An arginine on a helix of the small ribosomal subunit protein bS16, from Enterobacterales, stood at the centre of this site, beside a hydrophobic patch ringed by more positive charge. That protein was the target, and the starting design was a helical minibinder of 92 residues.

Target sequence: MVRIRLALYGTKKRPFYKMVVADSRFSRDGRFIEKLGHFNPVSKCQNSTLKLNLNRIEYWQGKGAQISKRSQKLIKLFNKKEDTV

Starting binder: NNGEEELEEEIEREAGMDSAINFYESMMENGYEKRLGELFSIFLDSPEYDRLLRTAMAIYRASKDEDKALKRVERFLKVESLKYILEVIAAQ

A model of the two together, with the target as the first chain:
């Protein structure tokens, strides 16, 4: 059973996250199958705040991966961000 | 009580994920994403960047009114940027 979820990126006190697909039996911040993007709540200059590979997300969703509530919200926000231009 | 500390840290990490997402969503919906990003860019070379980001999210969480919360974060970052600039000048 695989799940698309957020995991911490590096230290436990940093608000830097990656979106991954992983086996639900793996620990949240441990092993994962594939990195699907990253989320840094406020970008530094020249860095993207939210970047997702929608093609890979759709691929895993089509394979039956469950998408966590947090990941669903970020996917919606990423799509909305593209509409602001 | 190492076990209790580890559990508290895990709870804080889960709350941190939710808080980070809500903070970002609020910035997008209220037009603060670029404004706050520009303020954070002042600290690009500062060792305090991660602390300032965590503090900004804590300020955001402390208020129930999204617009007031983002204004408080902006004021906080403006004050911190002035302090940082003065520190840089004083070091010259």
């Amino acid at each position: 059973m695989v799940r698309i979820r957020l995991a911490l990126y590096g230290t436990k006190k940093r608000p830097f996250y990656k979106m991954v697909v992983a086996d639900s039996r793996f620990s949240r911040d441990g092993r994962f199958i594939e990195k699907l993007g990253h989320f840094n709540p406020v970008s530094k200059c020249q860095n993207s705040t939210l970047k997702l590979n929608l093609n890979r997300i759709e691929y895993w969703q089509g394979k039956g991966a469950q998408i966590s509530k947090r990941s669903q919200k970020l996917i919606k926000l990423f799509n909305k961000k593209e509409d602001t231009v | 009580n190492n076990g209790e500390e580890e559990l508290e840290e895990e709870i804080e990490r889960e709350a941190g994920m939710d808080s980070a997402i809500n903070f970002y969503e609020s910035m997008m919906e209220n037009g603060y994403e670029k404004r706050l990003g520009e303020l954070f860019s002042i600290f690009l070379d500062s060792p305090e960047y991660d602390r300032l980001l965590r503090t900004a999210m804590a300020i955001y969480r402390a208020s129930k009114d999204e617009d007031k919360a983002l204004k408080r974060v902006e004021r906080f970052l403006k004050v911190e940027s002035l302090k940082y600039i003065l520190e840089v000048i004083a070091a010259q």

Every structure and effect on binding described here was computed rather than measured, and is at best a reasonable guess.

The arginine, target R70, began in salt bridges with binder E14 and D18. These lay on helix 1, which also set M17, I21 and Y24 against a patch including target L6, F39, L74 and L77. Each variant was built on the best design so far, called the reference.

Once L70F was introduced into binder helix 4, the predicted interaction weakened. The leucine had no steady contact with the target, yet with phenylalanine the binder could not be placed confidently. The contacts did not explain the loss.

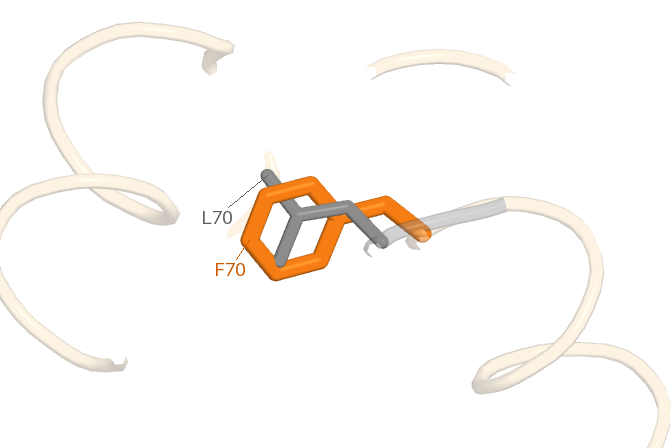
L70F is shown with the old side chain gray and the new one orange; target residues, blue in the close-ups, are too distant to appear here. Throughout, dashed lines are the polar contacts of just the one model drawn; the description keeps to bonds found in a majority of the models.

D18P in helix 1 produced looser predicted binding than the reference. The aspartate had paired with target R70, and no reliable pose emerged without it. Proline removes the charge and interrupts helical hydrogen bonding, and either could have been responsible.

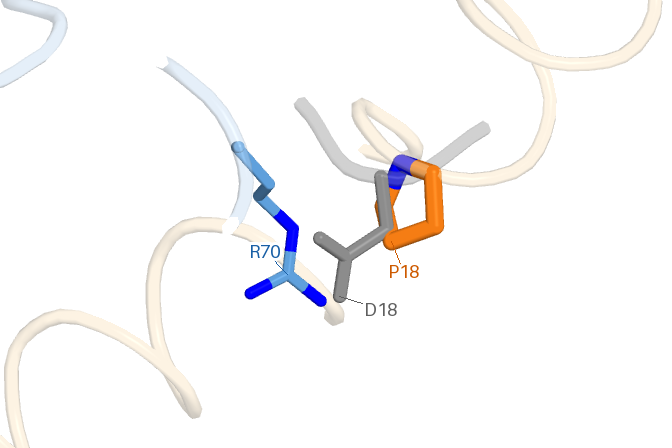
Binder D18P is shown beside target R70.

The Y24W form of the binder was predicted to grip the target less tightly. The tyrosine had nestled among target F39, T49, L50 and L77, whereas tryptophan left the docking uncertain. The larger ring may not have fitted that pocket.

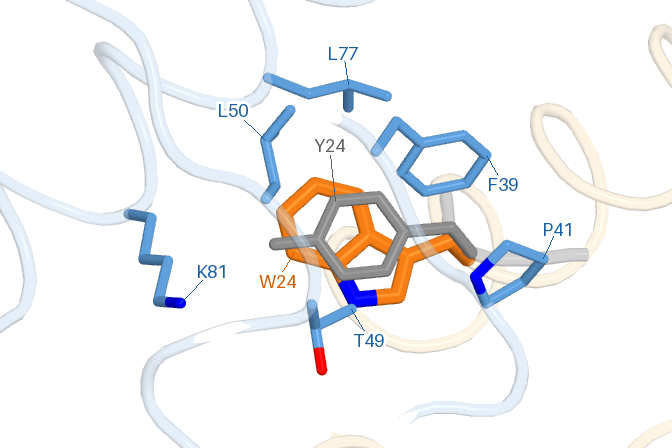
Binder Y24W is shown among target F39, P41, T49, L50, L77 and K81.

The S19I variant bound far better in the prediction and became the reference. Neither side chain at this helix 1 position touched the target consistently, but the pose shifted. Binder E12 gained a salt bridge to target K12, and binder E14 and F40 settled against target R70 and P41 respectively, while backbone hydrogen bonds to target Y17 and R70 were lost. The benefit was presumably indirect, perhaps through the binder's own packing.

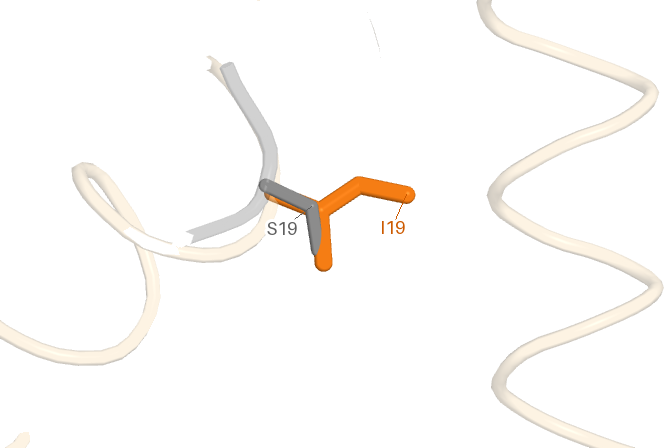
Binder S19I is shown with no target residue near enough to draw.

E10R was a large loss for predicted binding. This helix 1 glutamate had lain against target R28 in a salt bridge, and the variant had no dependable pose. Repulsion between two arginines was the likely cause.

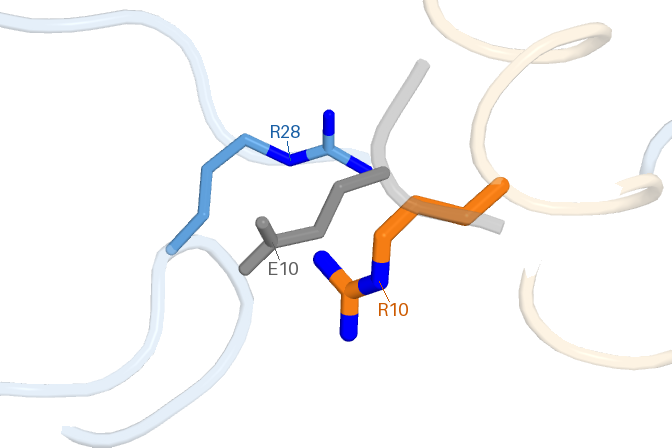
Binder E10R is shown with target R28.

The Y24D+M28F variant was expected to bind far worse. Binder Y24 had filled its pocket by target F39, and M28, a turn further along, had rested on target L77 and K81. No convincing complex remained. Burying a carboxylate where an aromatic ring had been seemed costly, though the two substitutions were not separated.

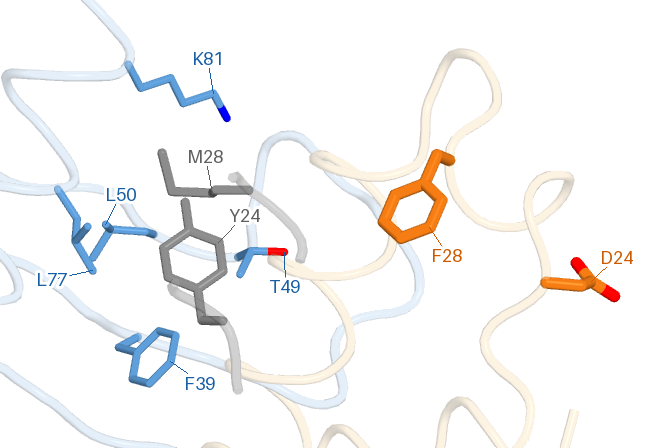
Y24D+M28F is laid onto the earlier pose, with target F39, T49, L50, L77 and K81.

With R13Q+L36M introduced, the modelled interaction persisted about unaltered, and neither substitution was kept. Glutamine preserved helix 1's contact with target L8 and replaced a like-charge approach to target R28 with packing and a hydrogen bond. On helix 2, methionine touched target P41 as leucine had. The apparently friendlier chemistry brought no net advantage.

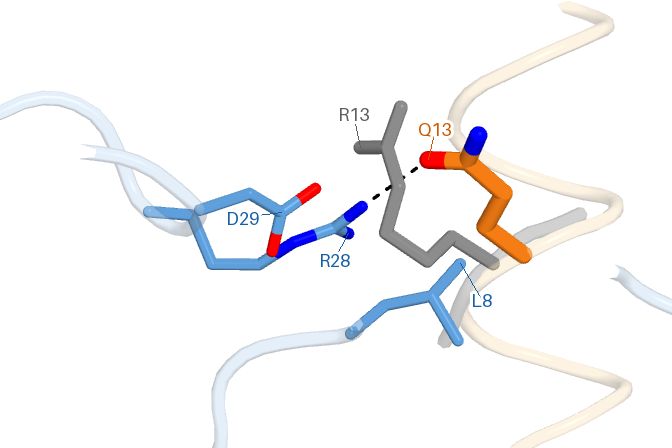
Binder R13Q is shown near target L8, R28 and D29.

E12K in helix 1 produced much looser computed binding than the reference. The glutamate had formed a salt bridge with target K12, while the new lysine found no steady partner. The binder moved, parting its A20 from target F39 and its F40 from target P41, which suggested that this ion pair helped hold the pose.

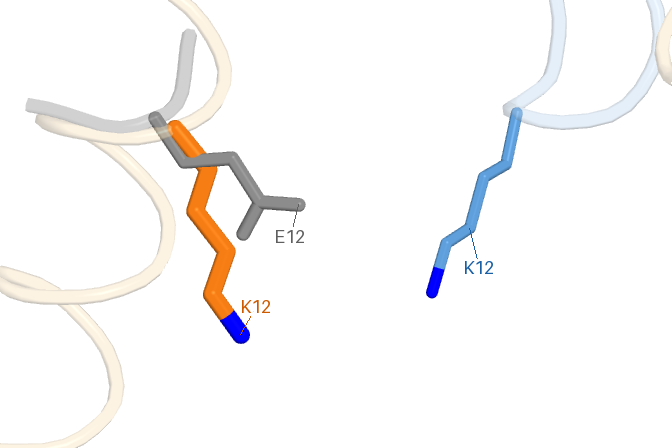
Binder E12K is shown with target K12.

The E25D form was predicted to grip far less tightly. Like glutamate, aspartate paired with target K73 and touched target L77, but the pose shifted, again losing the contacts of binder A20 with target F39 and binder F40 with target P41, along with the salt bridge to target K12. Perhaps the shorter side chain could reach its partner only by displacing helix 1.

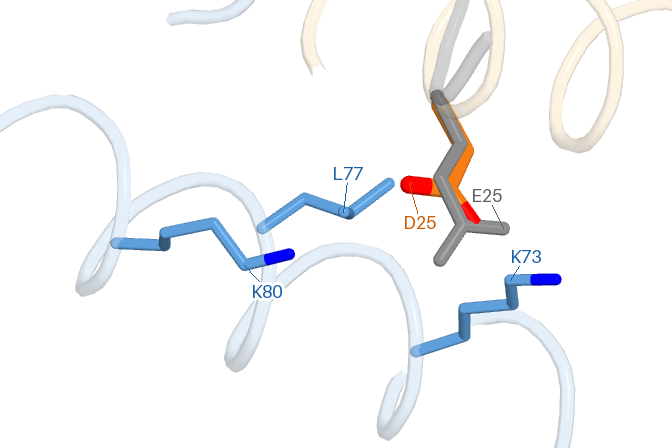
Binder E25D is shown with target K73, L77 and K80.

The A20S variant bound far worse in the model. Alanine had sat against both target F39 and P41, and serine retained only P41 as the binder shifted. A hydroxyl was probably unwelcome in so close and nonpolar a contact.

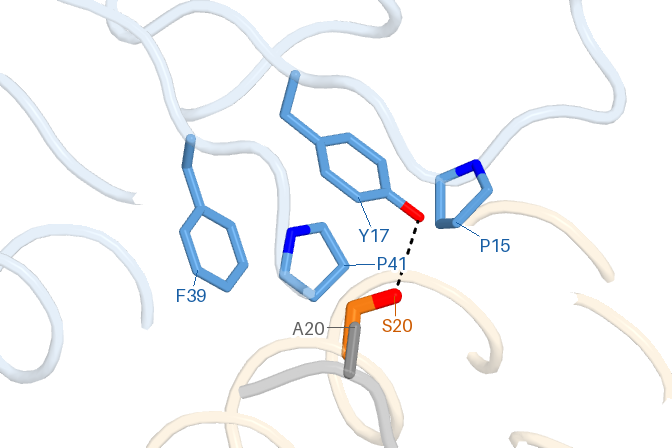
Binder A20S is shown among target P15, Y17, F39 and P41.

E25R+L44Y was a heavy loss for predicted binding. Arginine still touched target L77 but put a positive charge beside target K73, where the salt bridge had been. On helix 2, leucine had contacted target K13 and P15, with a backbone hydrogen bond to the former, whereas tyrosine lay on target K44 in a shifted pose. The charge reversal was a plausible culprit, but either substitution could have contributed.

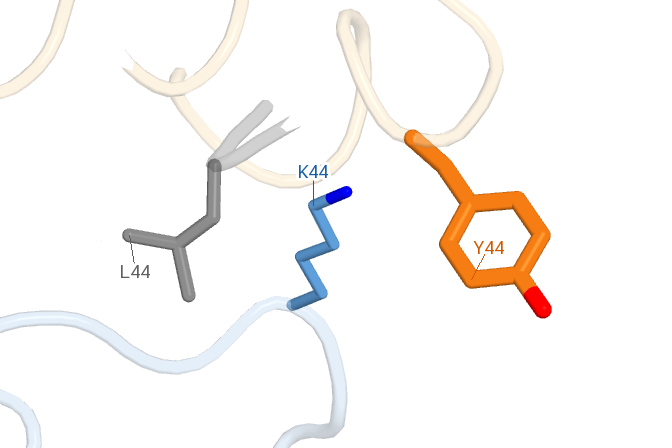
L44Y is shown by target K44, with the old binder laid onto the new pose.

The R13E+K34D variant was expected to bind much worse. Binder E13 gained a salt bridge to target R28, but gave up the packing on target L8 and came close to the acidic target D29. On helix 2, aspartate hydrogen-bonded to target Q46, where lysine had packed. The pose shifted and lost some packing on target F39 and P41, which may have outweighed the new polar contacts.

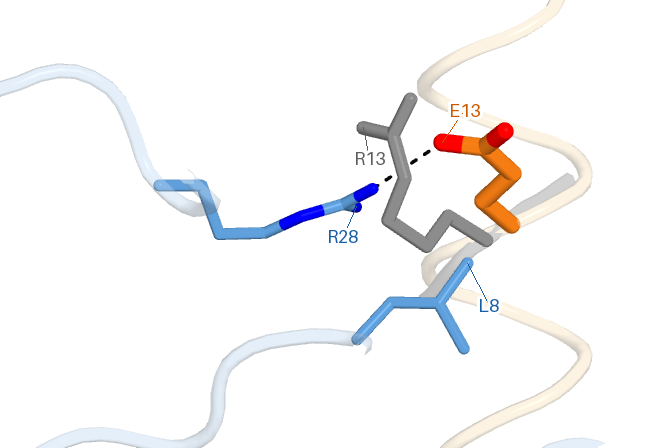
Binder R13E is shown with target L8 and R28.

Once G16R was introduced, the predicted interaction strengthened, and this substitution joined S19I in the reference. Glycine had only grazed target Y17, whereas arginine reached from helix 1 to lie along target K12. Binder R13 also gained packing on target R28 and a salt bridge to target D29. The added contacts apparently outweighed the cost of placing arginine beside lysine.

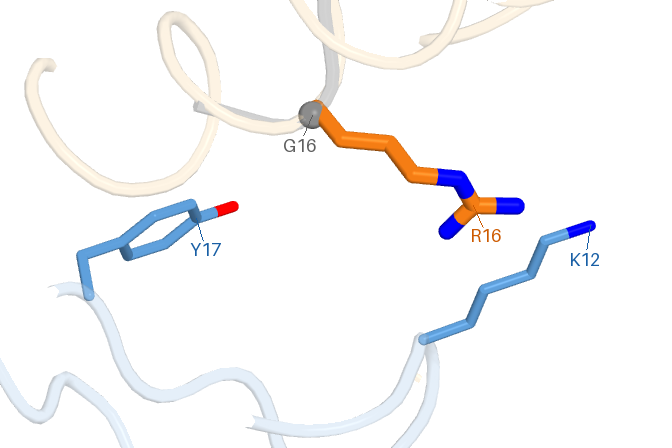
Binder G16R is shown with target K12 and Y17.

Y60R in helix 3 produced looser predicted binding than this new reference. The tyrosine had hydrogen-bonded to target R70, and arginine offered it a like charge instead, which plausibly accounted for the loss. Binder E33 also came away from target Q46.

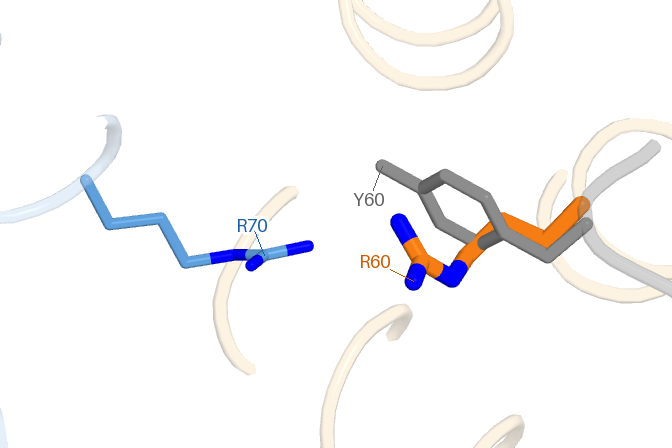
Binder Y60R is shown beside target R70.

The E14Q+I21F form gripped far less tightly in the prediction. Glutamine reduced a salt bridge with target R70 to a hydrogen bond. Phenylalanine kept isoleucine's contacts with target F39, R70, K73 and L74 and added L6, but target K73 lost its hydrogen bond to binder N22 and its salt bridge to binder E25. Lost charge, extra bulk or both may have been to blame.

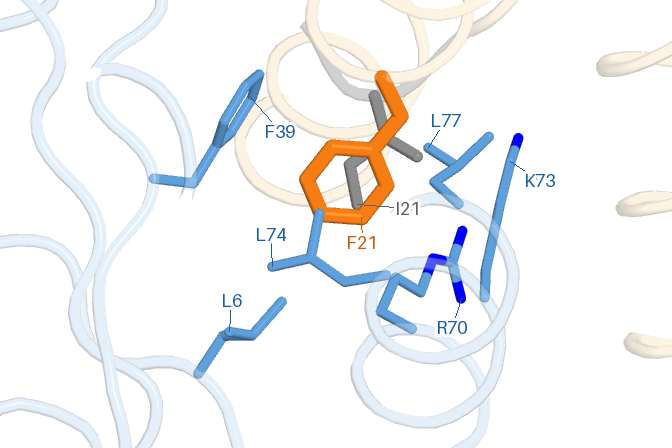
Binder I21F is shown among target L6, F39, R70, K73, L74 and L77.

The L36F+L70F variant was expected to bind better, and both substitutions were kept. On helix 2, leucine had touched only target P41, while phenylalanine also reached F39 and T49. On helix 4, binder L70 by now rested on target K69, and the ring extended that contact to target R70. Binder E33 and D67 gained packing on target K81 and K69 respectively. The rings probably covered more of the surface, but neither could be credited alone. L70F had been unfavorable in the starting design, so either the changed setting suited it or L36F carried the pair.

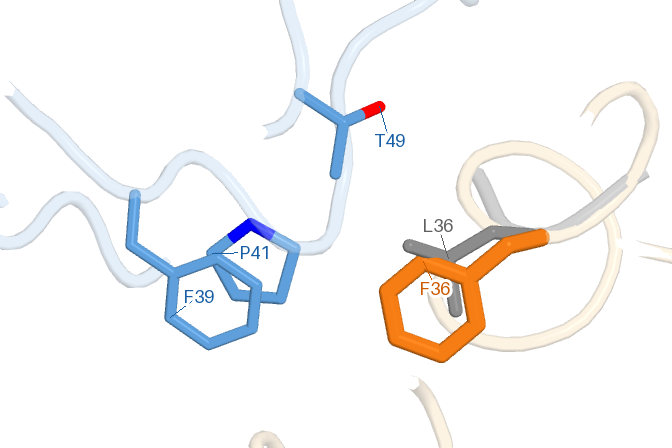
Binder L36F is shown with target F39, P41 and T49.

The best design overall was therefore G16R+S19I+L36F+L70F, predicted to bind far better than the start and modelled with a confident interface.

Final binder: NNGEEELEEEIEREARMDIAINFYESMMENGYEKRFGELFSIFLDSPEYDRLLRTAMAIYRASKDEDKAFKRVERFLKVESLKYILEVIAAQ

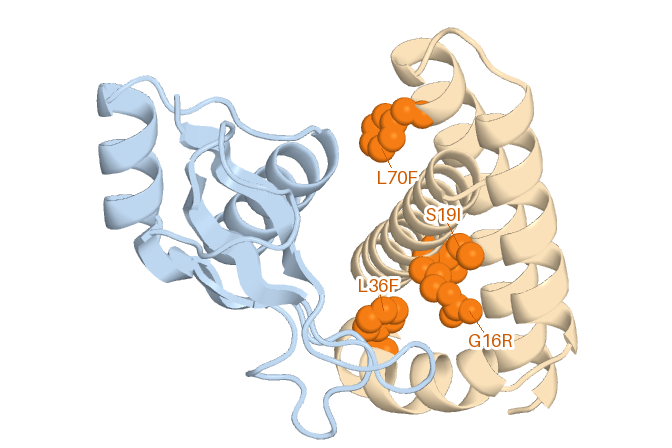
The final complex is shown with the target pale blue, the binder pale orange and the side chains changed from the start as orange spheres.

For this target, the predictions favored a helix with a hydrophobic face flanked by acids. Binder M17, A20, I21, Y24 and M28 formed that face, covering the surface from target L6 across F39 and P41 to L77. Position 20 was best left small and nonpolar, and position 24 preferred tyrosine to tryptophan. Around them, binder E10 paired with target R28, E12 with target K12, E14 and D18 with target R70, and E25 with target K73, where glutamate's full length seemed to matter. Binder Y60 gave target R70 a further, neutral hydrogen-bonding partner.

The predictions also favored isoleucine at binder position 19, despite its lack of target contact, arginine over glycine at 16, and phenylalanines at 36 and 70 taken together. They disfavored proline within helix 1, polar groups in the hydrophobic face, and above all positive charges in place of the residues that partnered the target's arginines and lysines.